Scientist: The target is a phosphoesterase from a Clostridiales bacterium, and the starting design is a 63-residue minibinder.

Target: MKIAVVSDIHGSLVAARAVLNLAETLGAEKLLLLGDLYYHGARNPLPEGYDPRGVAELLNKNADKIIAVRGNCDSDVDQTVSAFEMVKEAVLFLGGKVIHASHGDKYDVDHLPKGRADVVLYGHFHTGFIKERNGVIVCNPGSPSLPKEGTAKSFILLDESAVRLYDLTGALLAERAL

Starting design: SLNRAEKFKSIAKMGKVMYESQDEDFIELFDKLFELWMTDAPDEEFDKVFNKADKLMKEIEAR

How does the binder sit?

Colleague: Its first two helices lie against a largely loop-built patch of the target. From helix 1, F8 meets the target's D51, while M18 and Y19 cover target residues between Y39 and P45. Helix 2 sets F30, F34, W37 and M38 against the target's Y38, Y39, H40, P52 and R53. All structures and binding effects here are computed predictions, with no laboratory measurement behind them.

Scientist: What does the binder mutation F34L do?

Colleague: It ranks far worse than the starting design, our baseline. In helix 2, F34 nestles against the target's Y38, Y39 and P52; with leucine, the binder cannot be placed reliably. A flat aromatic ring probably fits among those rings better than a smaller, branched side chain.

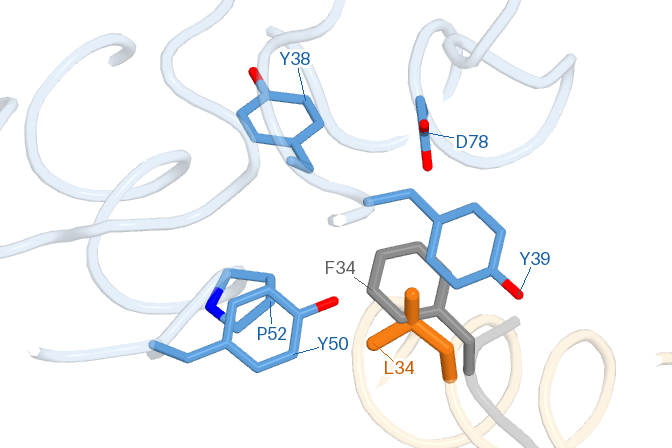
F34L laid onto the earlier pose near target Y38, Y39 and P52, with the old side chain gray, the new one orange and target residues blue. Only one of the repeated predictions is pictured each time, with dashes for its possible hydrogen bonds; the text counts only contacts that most of the models share.

Scientist: What about F8K, Q22G and T39S together?

Colleague: This mutant is predicted to impair binding severely, and no dependable pose emerges. In the baseline, F8 rests on the target's D51, the loop residue Q22 hydrogen-bonds to the target's R43 and A42 backbone, and T39 grazes the target's V77 and V81. The blame cannot be assigned to any one mutation.

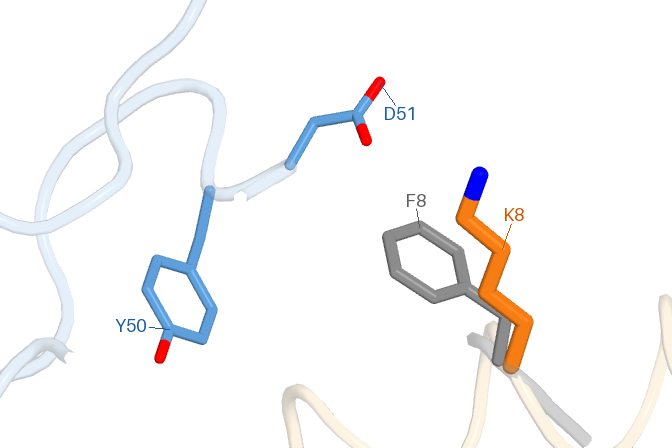
F8K laid onto the earlier pose, beside target Y50 and D51.

Scientist: And D40A?

Colleague: It ranks worse. D40, in the loop after helix 2, forms a salt bridge with the target's R53. Alanine has no lasting contact, and the binder sits differently. The lost charge pairing may contribute, though that alone doesn't show the bridge is required.

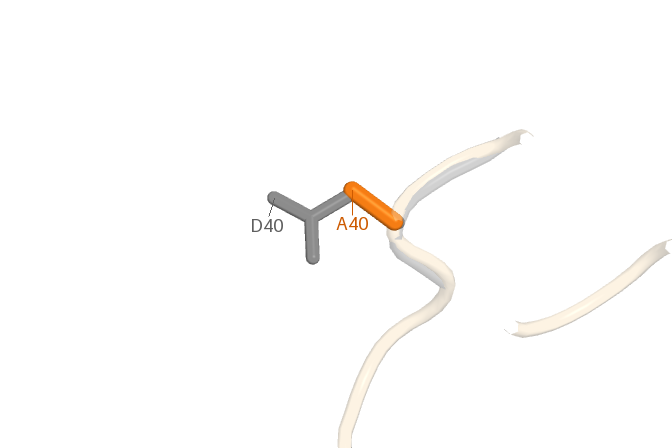
D40A with the old binder laid onto the new pose, and no target residue close enough to draw.

Scientist: How does M18V fare?

Colleague: It ranks far better and becomes the baseline. Methionine reaches from helix 1 to the target's Y39, H40 and A42, whereas valine touches only A42. Elsewhere, F8 gains the target's Y50 and P52, while Q22 loses its hydrogen bond to R43 and W37 its contact with P52. A compact side chain may let the helix settle more comfortably, though the contacts don't fully explain the gain.

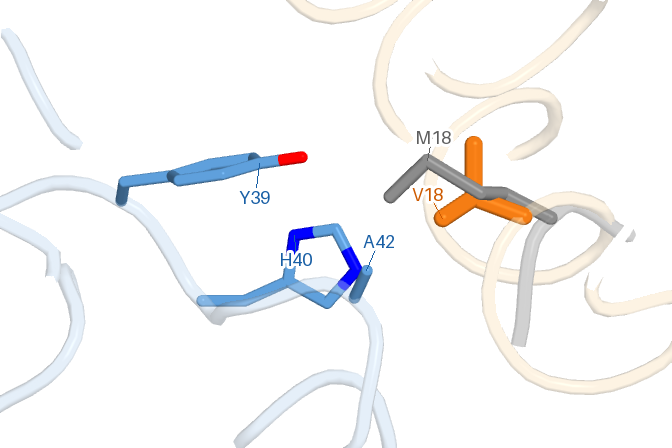
M18V beside target Y39, H40 and A42.

Scientist: What happens with A12I?

Colleague: Binding is predicted to improve, so this mutation is carried forward too. Alanine, in helix 1, only brushes the target's L46. Isoleucine lies against both L46 and Y50, plausibly covering hydrophobic surface that a methyl group can't reach. The binder's F8 moves from Y50 and P52 back to D51.

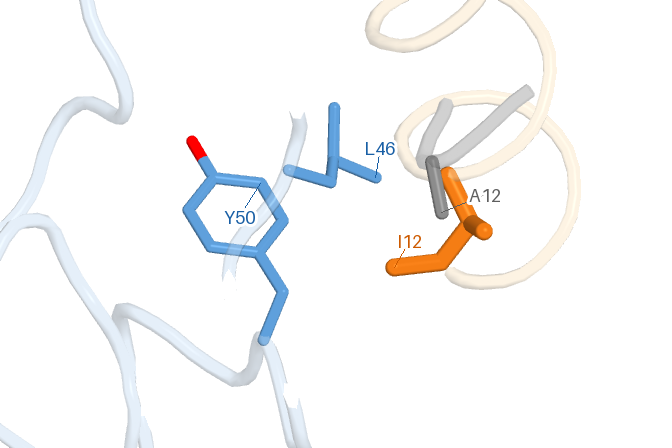
A12I beside target L46 and Y50.

Scientist: And E35D?

Colleague: That mutant ranks far worse. E35, in helix 2, leans on the target's V77, and with aspartate the binding position becomes uncertain. The charge is unchanged, but the shorter side chain might hold it awkwardly near that nonpolar valine.

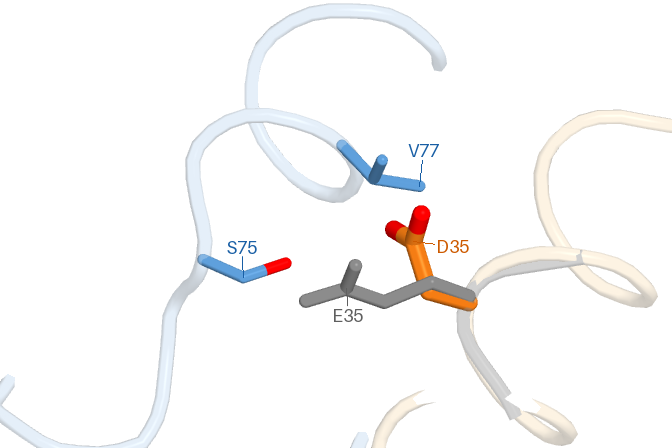
E35D laid onto the earlier pose, near target S75 and V77.

Scientist: What about combining D31E, E35G and T39I?

Colleague: The combination ranks better, and all three join the baseline. All lie in helix 2. E31 keeps aspartate's hydrogen bond and contact with the target's Y39. G35 hardly reaches the target's V77, while I39 touches it as threonine does, and the binder's M38 loses the target's R53. Less charge and more hydrocarbon near V77 could help, but no mutation earns individual credit. Glutamate at 35 is evidently dispensable in this setting.

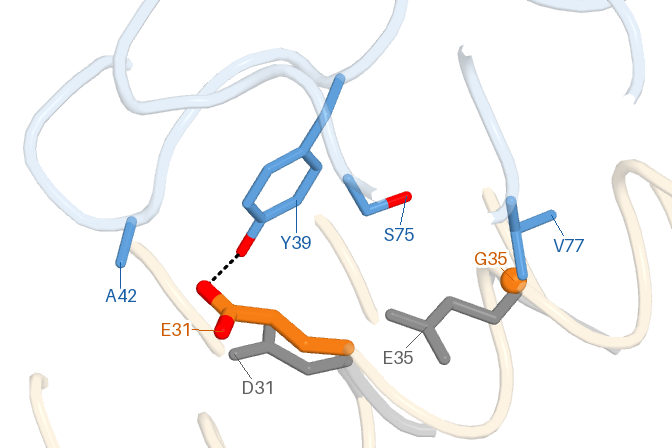
D31E and E35G near target Y39, A42, S75 and V77.

Scientist: How about I12F, F30N and M38L?

Colleague: Together they are predicted to impair binding. F12 retains the target's L46 and Y50. N30 trades ring contact with the target's Y39 and H40 for a hydrogen bond to Y39. L38 keeps the target's Y38, P52 and V81 and adds R53 and D78, while I39 gains V81. However, the binder's G15 backbone and E31 lose their hydrogen bonds to H40 and Y39, respectively, and F8 leaves D51. Removing the ring at 30 is a plausible cost, but it isn't isolated.

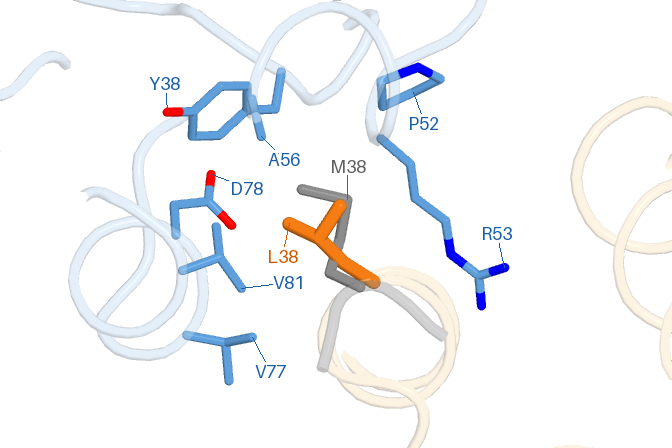
M38L among target Y38, P52, R53, D78 and V81.

Scientist: What does R4E do?

Colleague: It ranks about the same, so the baseline stands. R4, early in helix 1, puts a positive charge near the target's R53. Glutamate forms a salt bridge there instead, and the binder's M38 regains R53. The pairing looks favorable, but if it is exposed, water may offset the benefit.

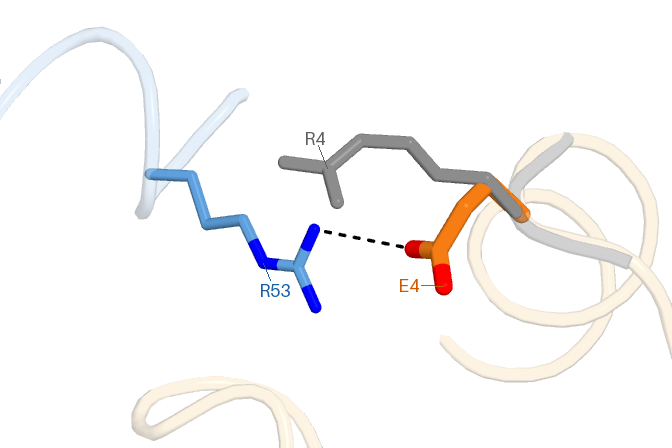
R4E beside target R53.

Scientist: And D40G?

Colleague: Predicted binding is essentially unchanged, and D40 stays. Glycine gives up the salt bridge and only skims the target's R53; the binder's M38 picks up R53 as W37 loses P52. This baseline therefore manages without the bridge. Glycine may suit the loop better than alanine, but D40A belongs to an earlier baseline, which clouds the comparison.

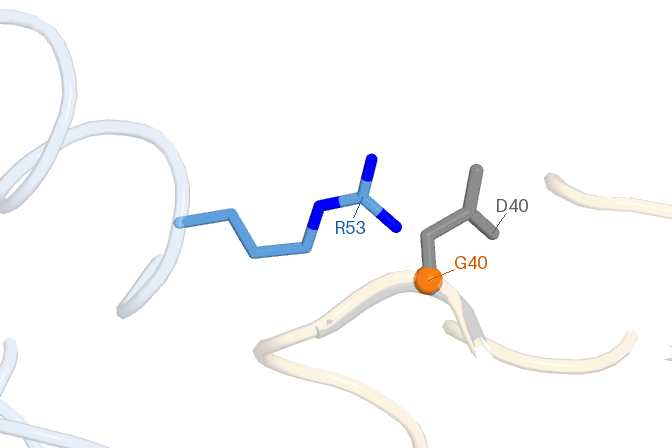
D40G beside target R53.

Scientist: What about Q22K?

Colleague: The mutant ranks level with the baseline and isn't kept. Glutamine hydrogen-bonds to the target's A42 backbone and R43, while lysine finds no consistent partner. Those bonds seem to add little, perhaps because water can replace them.

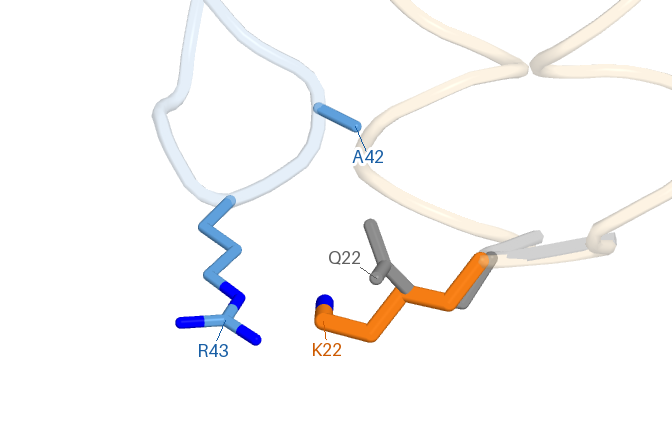
Q22K near target A42 and R43.

Scientist: How do R4M, Y19L and D40N fare together?

Colleague: They rank far worse. The binder adopts another pose, with M4 against the target's D64 and N40 just reaching its K30, far from the old pairing with R53. In helix 1, Y19 spans the target's R43, N44 and P45; L19 instead meets V91, R116 and A117, with a backbone hydrogen bond to R116. Since positions 4 and 40 each tolerate another substitution, losing the broad tyrosine ring is the leading suspect, though unproven.

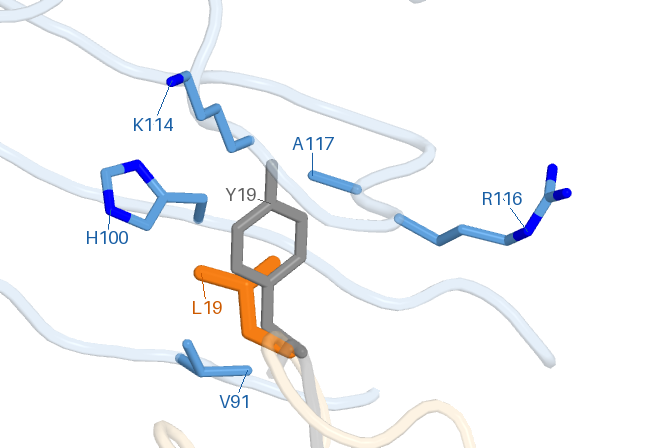
Y19L with the old binder laid onto the new pose, near target V91, R116 and A117.

Scientist: And E31R?

Colleague: No real change in binding is predicted, so E31 remains. Arginine loses the hydrogen bond to the target's Y39 but still lies against it, and the target's H40 touches the binder's V18 in place of F30. Neither the negative charge nor that bond appears essential.

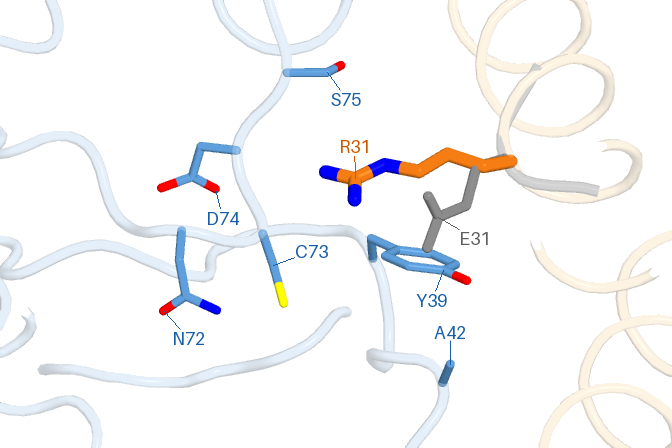
E31R near target Y39, A42 and D74.

Scientist: What does I12L do?

Colleague: It ranks much like the baseline, which keeps isoleucine. Leucine holds the target's Y50 but lets go of L46, and the binder's M38 gains R53. A similarly sized hydrophobic side chain seems to serve about equally well.

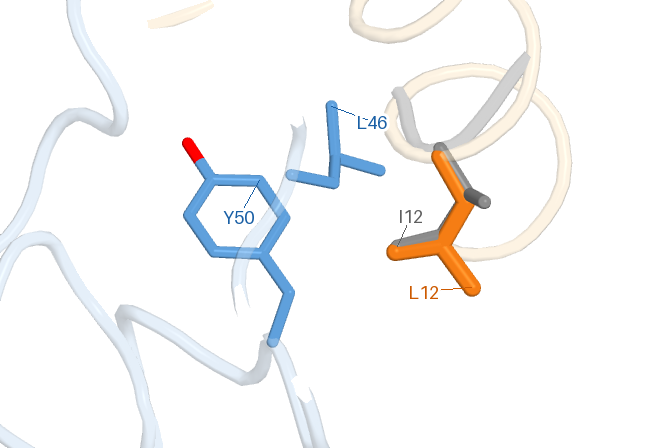
I12L beside target L46 and Y50.

Scientist: And E31I?

Colleague: A large impairment of binding is predicted. The pose shifts, I31 meets the target's F93 instead of Y39, and the binder's Q22 loses its hydrogen bond to R43. Aspartate, glutamate and arginine all fit at 31, so this spot may need a polar end group, or may not accommodate branching so close to the helix backbone.

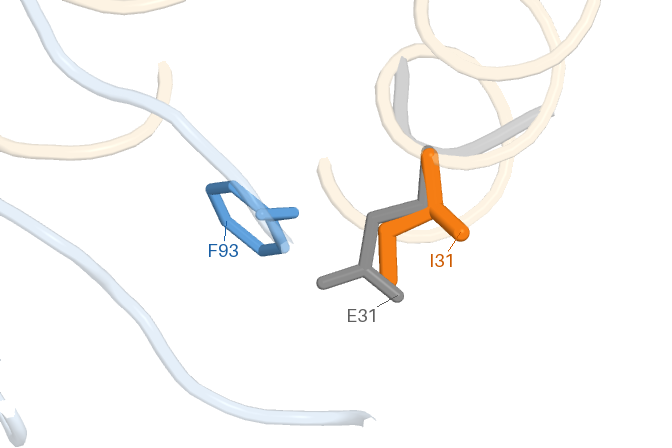
E31I with the old binder laid onto the new pose, beside target F93.

Scientist: Which design is best overall?

Colleague: The one carrying A12I, M18V, D31E, E35G and T39I. It ranks far better than the start, and its interface is predicted with confidence.

Final design: SLNRAEKFKSIIKMGKVVYESQDEDFIELFEKLFGLWMIDAPDEEFDKVFNKADKLMKEIEAR

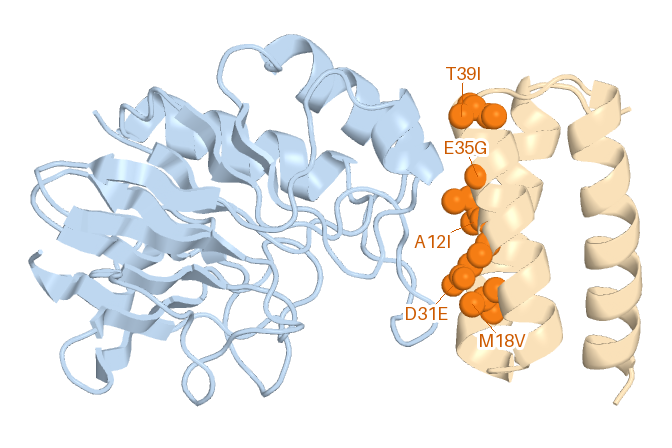
The final complex, with the target pale blue, the binder pale orange and side chains that differ from the start as orange spheres.

Scientist: So what does this target want from a binder?

Colleague: The predictions favor an aromatic ring at binder position 34, against the target's Y38, Y39 and P52; compact valine at 18, beside A42; and isoleucine or leucine at 12, facing the L46 and Y50 patch. At 31, they favor a polar or charged side chain beside the target's Y39.

With less certainty, they support keeping the binder's Y19 along the target's R43 to P45, F30 against Y39 and H40, and G35 and I39 near V77. The binder's W37 and M38 complete the modelled contact around P52. Salt bridges from 4 or 40 and hydrogen bonds from 22 look optional in the final design. The substitutions to avoid are leucine at 34, aspartate at 35, isoleucine at 31 and, at least in the starting design, alanine at 40.